A helical minibinder against a bacterial ester cyclase

The starting design was a 92-residue minibinder that rested against an ester cyclase from a SAR324 cluster bacterium, chiefly through its third helix. Every structure and binding outcome described here came from computation, not experiment.

Target sequence: MTNSELTEKTLSLFNQANWDEWRKYVTNDATMEDMAAGIKAVGVDEVVGYVQGWKTGFPDMEGTCVNRIDAGDTLVEECTWTGTHTGNIMTPDGGTIPPTGKSVNLKNVLIYEFEGERIKSMKNYLDMMTMMSQLGLAG

Starting binder sequence: SIDFAKNPAAVLEQIEAILSPAIDDGKEVTLDDVVSEEQLELLDYFVENPDLISQFFFPFVQKQGIEDPELRSRLFDELKSLVEEYRRRRAQ

Co-folded model of the target and the binder:
């Protein structure tokens, strides 16, 4: 499985909310950094919790890859995301953003590093200001 | 009884209550240590919603300010083990 096939597979599994299969494609010590929120998930269990959080806030969230740049051990993925904010979003301070009912159309960049045929690290660059504006929370 | 689906902050509070011996004193947590009705209701919630364990654990360690990866991993394993032991006892 090429790195591009691997990240397309995990995107598909995210869209399906298939976490049991999704976790098989990351290493046990994988990391996920949310560059906008300034947080870092460490280990597969926390990484799964991070990605599940998006589906909790936006149960219908789906991503589509619009560009992949495969640089060998590093891959850059540009995606678009649609969803409706119908669930609670957990904040890093332990609070919640209750459902706004608003829809989003967002873009991000994910930067991947690999160890064998598994994802070792992910960095999520999301336009947080656009998301907050679309949710009616930018003020 | 607590409606955890409508009160995610209460989930984090009960995870903290259950795991406080491991956080504060480095002690292994067992079902015999789970003494409050609210703690048992959380275990029921996770038995019925197993995908939520990982989902709430990450915000929990963030809220607690726990940065040590080995401690975070051990706490997760203990929480999962408690939920599984509780599920097994419920099935009897």
């Amino acid at each position: 499985m090429t790195n591009s096939e691997l990240t397309e597979k995990t995107l598909s599994l995210f869209n399906q909310a298939n976490w049991d299969e999704w976790r098989k494609y990351v290493t046990n010590d994988a990391t996920m950094e949310d560059m906008a929120a300034g947080i870092k998930a460490v280990g597969v269990d926390e990484v799964v919790g991070y990605v599940q959080g998006w589906k909790t806030g936006f149960p219908d969230m789906e991503g589509t890859c619009v560009n992949r740049i495969d640089a060998g051990d590093t891959l850059v993925e540009e995606c678009t995301w649609t969803g409706t904010h119908t669930g609670n979003i957990m904040t890093p301070d332990g609070g919640t953003i209750p459902p706004t009912g608003k829809s989003v159309n967002l873009k991000n960049v994910l930067i991947y590093e690999f160890e064998g045929e598994r994802i070792k690290s992910m960095k999520n660059y999301l336009d947080m200001m656009t998301m907050m504006s679309q949710l009616g929370l930018a003020g | 009884s607590i409606d955890f689906a409508k009160n995610p902050a209460a989930v984090l509070e009960q995870i903290e209550a259950i795991l406080s011996p491991a956080i504060d004193d480095g002690k292994e947590v067992t079902l015999d240590d789970v003494v409050s009705e609210e703690q048992l209701e959380l275990l029921d919630y996770f038995v019925e919603n197993p995908d939520l364990i990982s989902q709430f654990f990450f915000p929990f360690v963030q809220k607690q300010g726990i940065e040590d990866p080995e401690l975070r991993s051990r706490l997760f394993d203990e929480l999962k083990s408690l939920v599984e032991e509780y599920r097994r006892r419920r099935a009897q």

On the binder's third helix, F58 lay against target I39, K40, A41, E46 and Y50, with F57 beside E46 and Q62 beside I39. Binder Q55 hydrogen-bonded to target T56, while F56 and P59 met target M90, as did P8 and L12 from the first helix. From the fourth helix, R72 formed a salt bridge with target E46 and a hydrogen bond to the K40 backbone. Each variant was made from, and compared with, the best design so far, called the baseline. All edits were in the binder.

The first variant combined Q to R at position 62 with P to D at position 69, and predicted affinity fell. Q62 had rested on target I39, and P69, in the fourth helix, on target V42. Both edits put a charge beside a hydrophobic side chain, which may have been costly, but the variant could not be placed reliably and neither edit could be singled out. The baseline stayed.

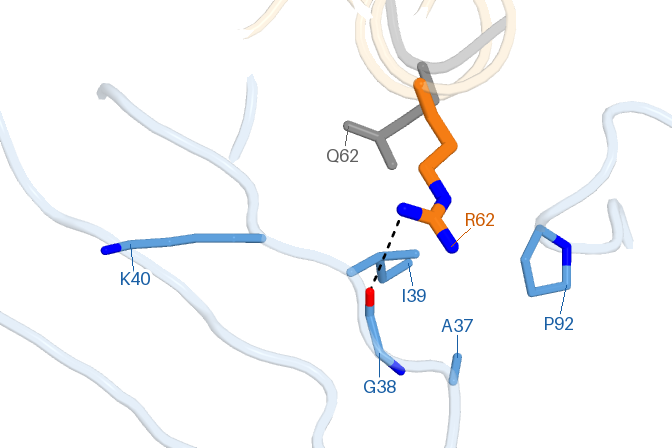
Q62R near target I39, K40 and P92, with the old side chain in gray, the new one in orange and target residues in blue, as in the other close-ups. The close-ups each come from a single predicted structure, whose polar contacts are dashed; a bond that most other predictions lack is treated as absent in the text.

Changing Q to R at position 55 left predicted affinity about the same. Like glutamine, arginine lay against target Q52 and T56 and hydrogen-bonded to T56. A long side chain with a hydrogen-bonding tip evidently served in either form here, and the edit was not kept.

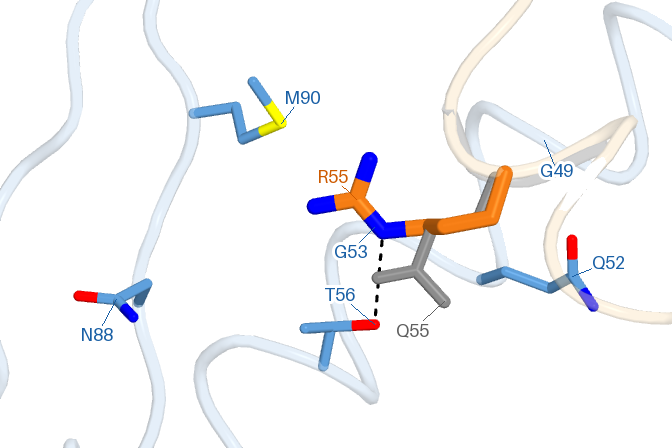
Q55R with target G49, Q52, G53 and T56.

With A to I at position 5 and P to K at position 59, predicted affinity dropped. A5, in a loop, had only grazed target N88, whereas P59 had pressed on target M90. Lysine may have been a poor partner for that nonpolar side chain, though no dependable pose emerged and the isoleucine could also have contributed. Both edits were discarded.

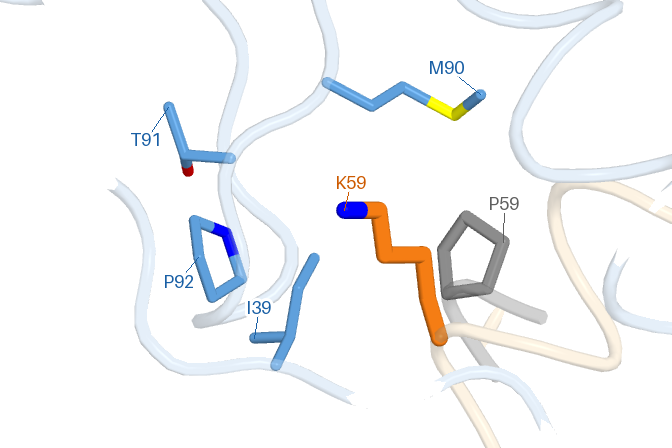
P59K beside target I39, M90, T91 and P92.

Next came S to N at position 54 and F to L at position 58, both in the third helix, and predicted affinity rose sharply. Serine had only brushed target D45, G49 and Q52, but the longer asparagine hydrogen-bonded to the D45 backbone. Leucine held on to target I39 and A41, a smaller footprint than that of phenylalanine, and binder P8 lost its contacts with target N88 and M90. The new bond, a better fit of the smaller side chain, or both could have accounted for the gain. This variant became the baseline.

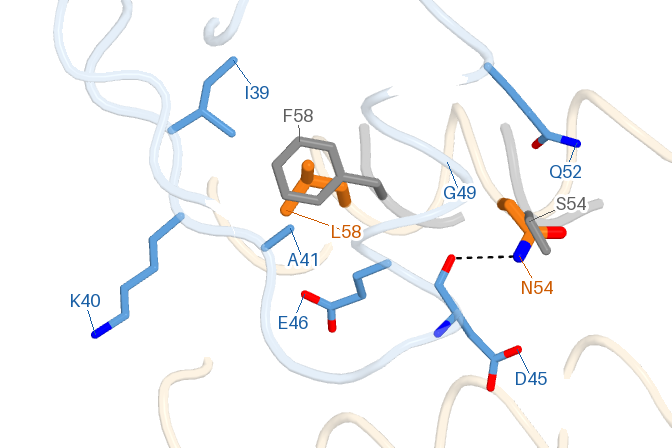
F58L and S54N among target I39, A41, D45, E46 and G49.

Replacing P with V at position 59 raised predicted affinity by another wide margin. Valine met target M90 just as proline had, while binder L58 gained contact with target E46, and binder K63 with target D93 and G94. Proline lacks the backbone amide hydrogen that a helix uses for its internal bonds, so removing it may have let the third helix settle better while preserving a nonpolar contact. The edit joined N54 and L58 in the baseline.

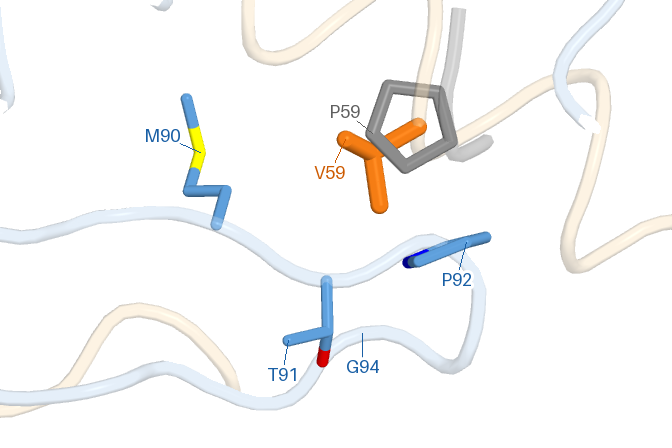
P59V next to target M90, T91, P92 and G94.

When D to N at position 51 was paired with K to I at position 63, predicted affinity fell steeply. On the third helix, D51 had been in marginal contact with target W19 and Q52, and K63 had lain along the target loop residue D93 and its neighbour G94. A short, branched hydrocarbon may suit that acidic spot less than a flexible lysine, but there was no trustworthy pose and the two effects could not be separated. The pair was rejected.

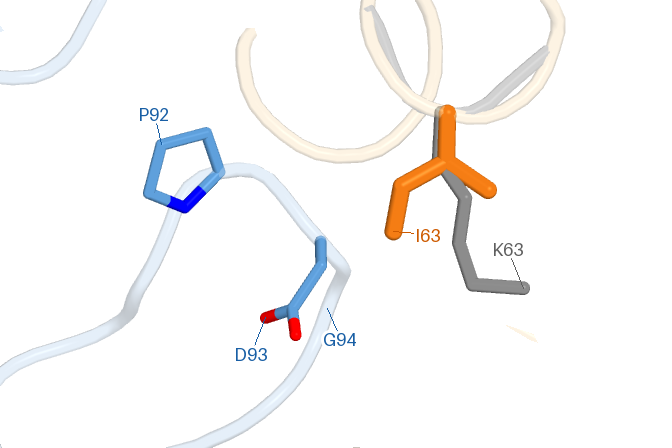
K63I near target P92, D93 and G94, with the variant superposed on the baseline pose.

An edit of A to P at position 5 made no real difference to predicted affinity. Either residue merely skimmed target N88, which suggested that this loop position contributed little. Binder Q62 lost its contact with target I39 at no evident cost, and the baseline was retained.

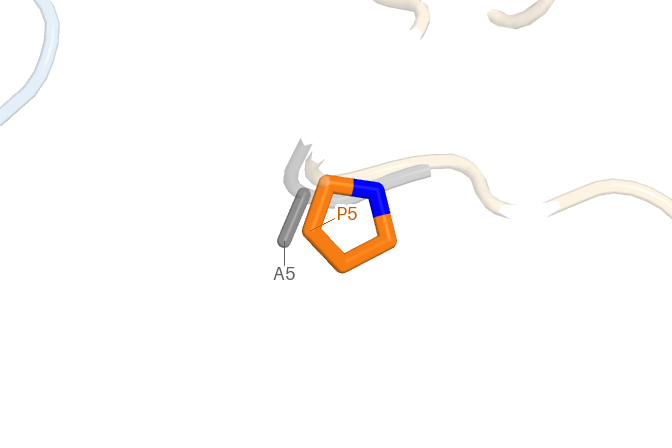
A5P, with no target residue close enough to be drawn.

Predicted affinity also held steady with D to E at position 32 and F to S at position 56. Position 32, in a loop, had no lasting contact with the target in either form. Serine kept only a faint touch on target M90, where phenylalanine had packed. The ring thus seemed dispensable, perhaps because binder V59 also covered M90. Neither edit was adopted.

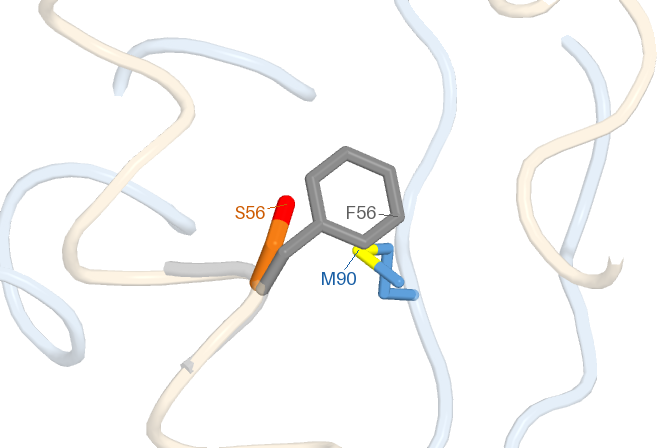
F56S beside target M90.

The variant with P to A at both positions 8 and 69 was level with the baseline in predicted affinity. The prolines had rested on target T96 and V42, respectively, and the alanines hardly reached those residues. These contacts from the first and fourth helices appeared to be peripheral, and the baseline stood.

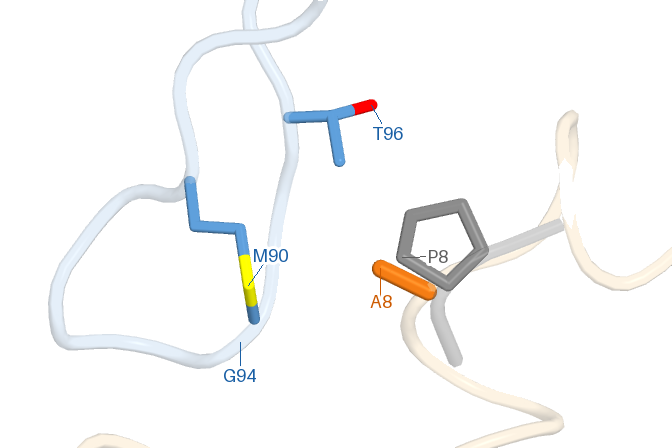
P8A near target M90, G94 and T96.

Introducing P to Y at position 8 and V to M at position 59 brought no clear change in predicted affinity. Where proline had met only target T96, tyrosine also lay on N88 and M90 and hydrogen-bonded to N88. Methionine added target I39 to the M90 contact made by valine. Binder K63, however, left target D93 and G94, so gains and losses may have cancelled. The edits were set aside.

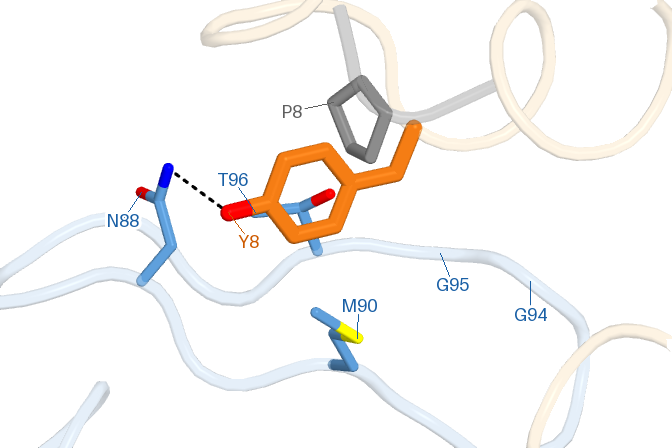
P8Y with target N88, M90, G94, G95 and T96.

After Q to L at position 55 and R to H at position 72, predicted affinity was far lower. Q55 had lain against target G49, Q52 and G53 and bonded to T56, while R72 had engaged target K40, V42 and E46. The variant took a different pose, with L55 on target N67, I69, V76, E78 and V109, and H72 making no stable contact. Leucine cannot hydrogen-bond through its side chain, and histidine is shorter than arginine and mostly uncharged, so either edit could have removed an anchor for the original pose. Neither was carried forward.

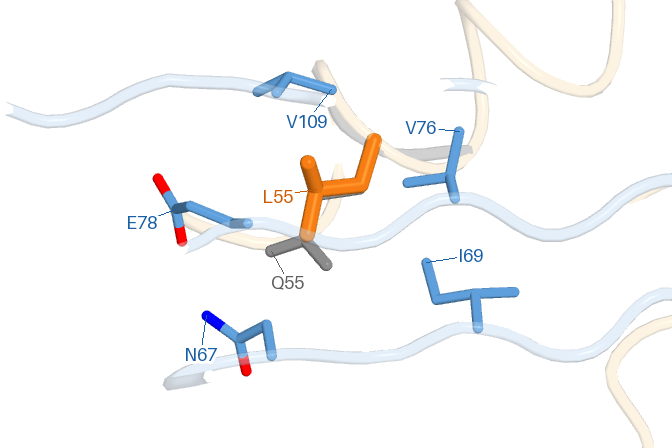
Q55L with target N67, I69, V76, E78 and V109, the baseline binder superposed on the variant's pose.

Combining L to R at position 12 with F to I at position 56 lowered predicted affinity greatly. L12 had sat on target G94, whereas arginine hydrogen-bonded to the D93 backbone; isoleucine maintained the contact with target M90. The pose shifted. Binder A5 formed a backbone hydrogen bond with target T96, and P8 moved from T96 to D93 and G94, but binder N54 lost its bond to target D45 and Q55 left G49. New contacts at the edge apparently failed to repay losses along the third helix. The baseline was unchanged.

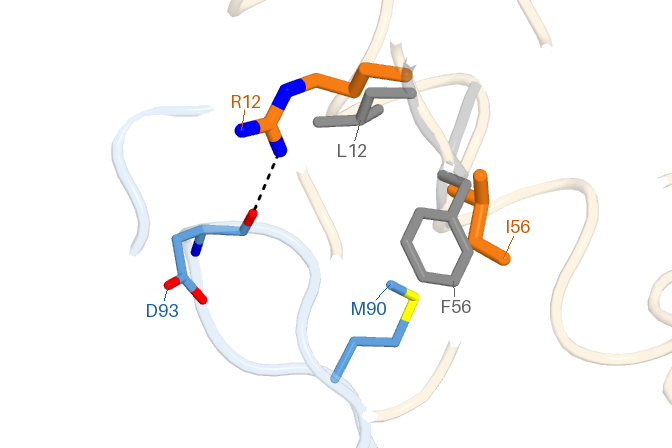
L12R and F56I with target M90 and D93, the baseline binder superposed on the variant's pose.

In the fourth helix, R to L at position 72 together with F to W at position 76 produced a large fall in predicted affinity. Leucine could supply neither the salt bridge to target E46 nor the hydrogen bond to the K40 backbone, and tryptophan added bulk where F76 had met target D45. No reliable pose was found. The loss of arginine was a plausible cause, though it was not tested alone, and both edits were dropped.

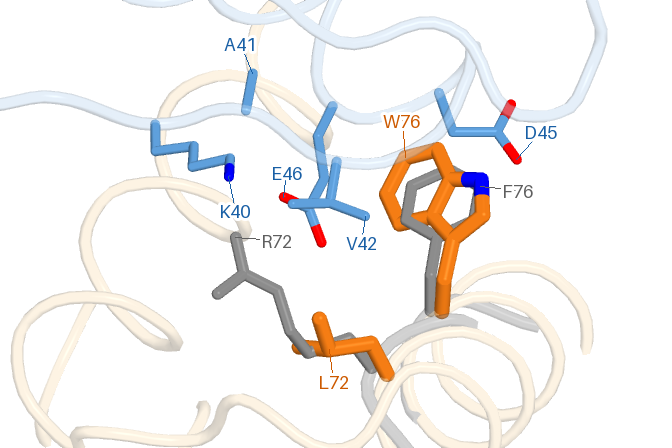
R72L and F76W near target K40, V42, D45 and E46, with the variant superposed on the baseline pose.

Reversing a charge, K to E at position 27, scarcely moved predicted affinity. This loop position had no persistent contact with the target before or after. Binder Q62 again came away from target I39 without apparent penalty, and the edit was not retained.

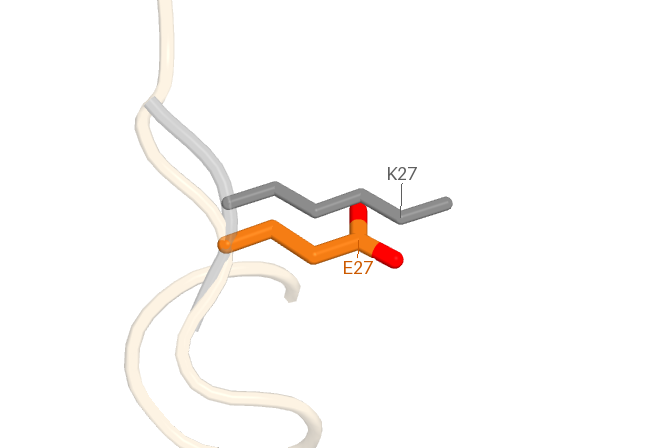
K27E, with no target residue near enough to be shown.

With N to H at position 54 and F to V at position 76, predicted affinity remained comparable. Histidine lay against target D45 without the backbone hydrogen bond of asparagine, and valine touched D45 as phenylalanine had. Binder K80 gained a salt bridge to D45 but also approached the like-charged target R23, while binder Q62 lost its hold on target I39 and the K40 backbone. The N54 bond therefore seemed replaceable, at least when another contact to D45 formed. The baseline was kept.

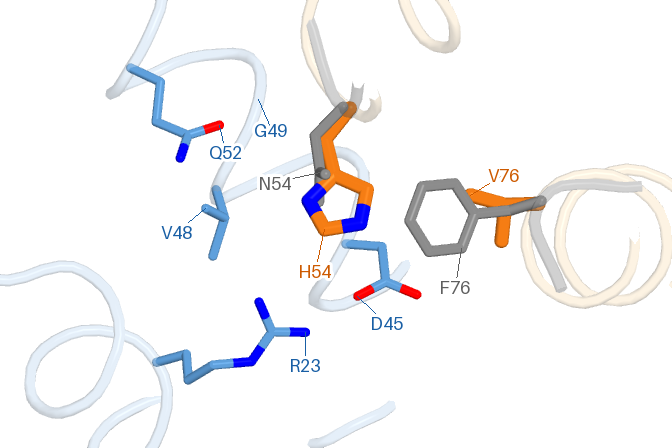
N54H and F76V with target R23, D45, V48, G49 and Q52.

Pairing D to I at position 51 with Q to R at position 55 sent predicted affinity sharply down. Isoleucine packed against target W19 and Q52, which aspartate had only grazed. Arginine lay on target T56 and M90, giving up the glutamine's hydrogen bond to T56 and its contacts with G49, Q52 and G53, and binder K63 left target G94. Arginine alone had been neutral in the starting design, so the fall could have reflected the isoleucine, the altered baseline or their combination. The edits were not adopted.

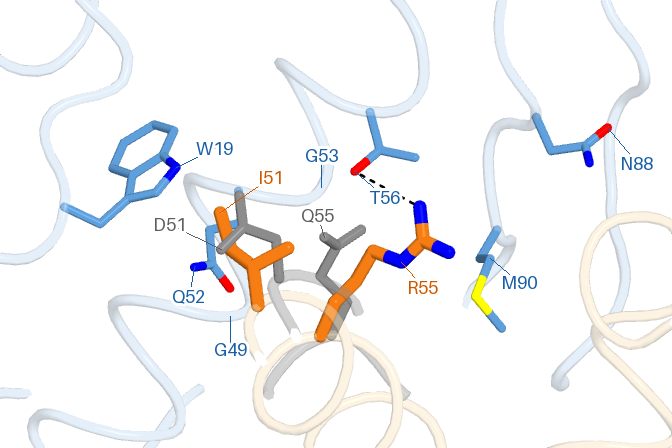
Q55R and D51I with target W19, Q52, T56 and M90.

A single edit, L to E at position 58, caused predicted affinity to fall heavily. Leucine had nestled among target I39, A41, E46 and Y50. The variant had no convincing pose, but a carboxylate there would probably have lost its water against nonpolar side chains and been repelled by E46. Leucine stayed.

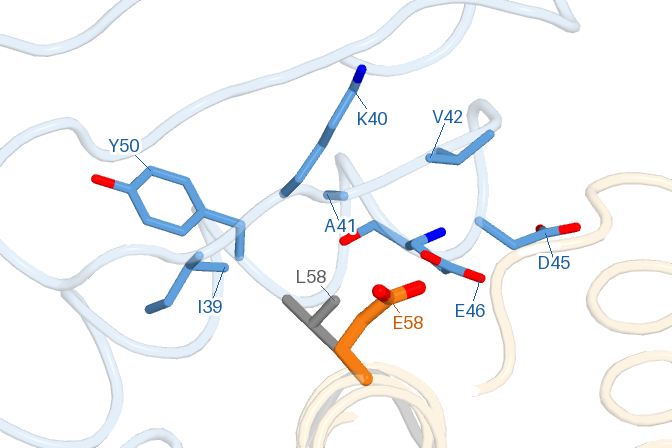
L58E among target I39, A41, E46 and Y50, with the variant superposed on the baseline pose.

The best design overall carried S to N at position 54, F to L at position 58 and P to V at position 59. Its predicted affinity was far above that of the start, and its interface was modelled with confidence, although binder D77 sat near the like-charged target D45.

Final binder sequence: SIDFAKNPAAVLEQIEAILSPAIDDGKEVTLDDVVSEEQLELLDYFVENPDLINQFFLVFVQKQGIEDPELRSRLFDELKSLVEEYRRRRAQ

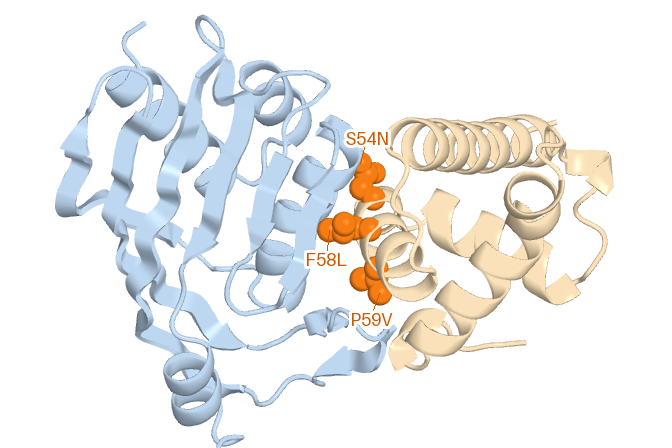
The final complex, with the target in pale blue, the binder in pale orange and the side chains that differ from the start as orange spheres.

For this target, the predictions favored an interface carried by the binder's third helix. Position 58 called for a hydrophobic side chain such as leucine against target I39, A41 and Y50, and position 59 for a nonpolar residue other than proline against target M90, with valine the best supported. Around them, the favored design had asparagine at 54 by the target D45 backbone, glutamine at 55 bonding to target T56, and arginine at 72 engaging target E46 and the K40 backbone, though the evidence for these came mostly from paired edits. Binder positions 5, 8, 27, 32, 56, 69 and 76 each tolerated at least one substitution. The clearest thing to avoid was a negative charge at 58. Less directly, the predictions argued against charges at 12 and 59, against replacing D51, K63 or R72, and against gaining peripheral contacts at the expense of the third helix.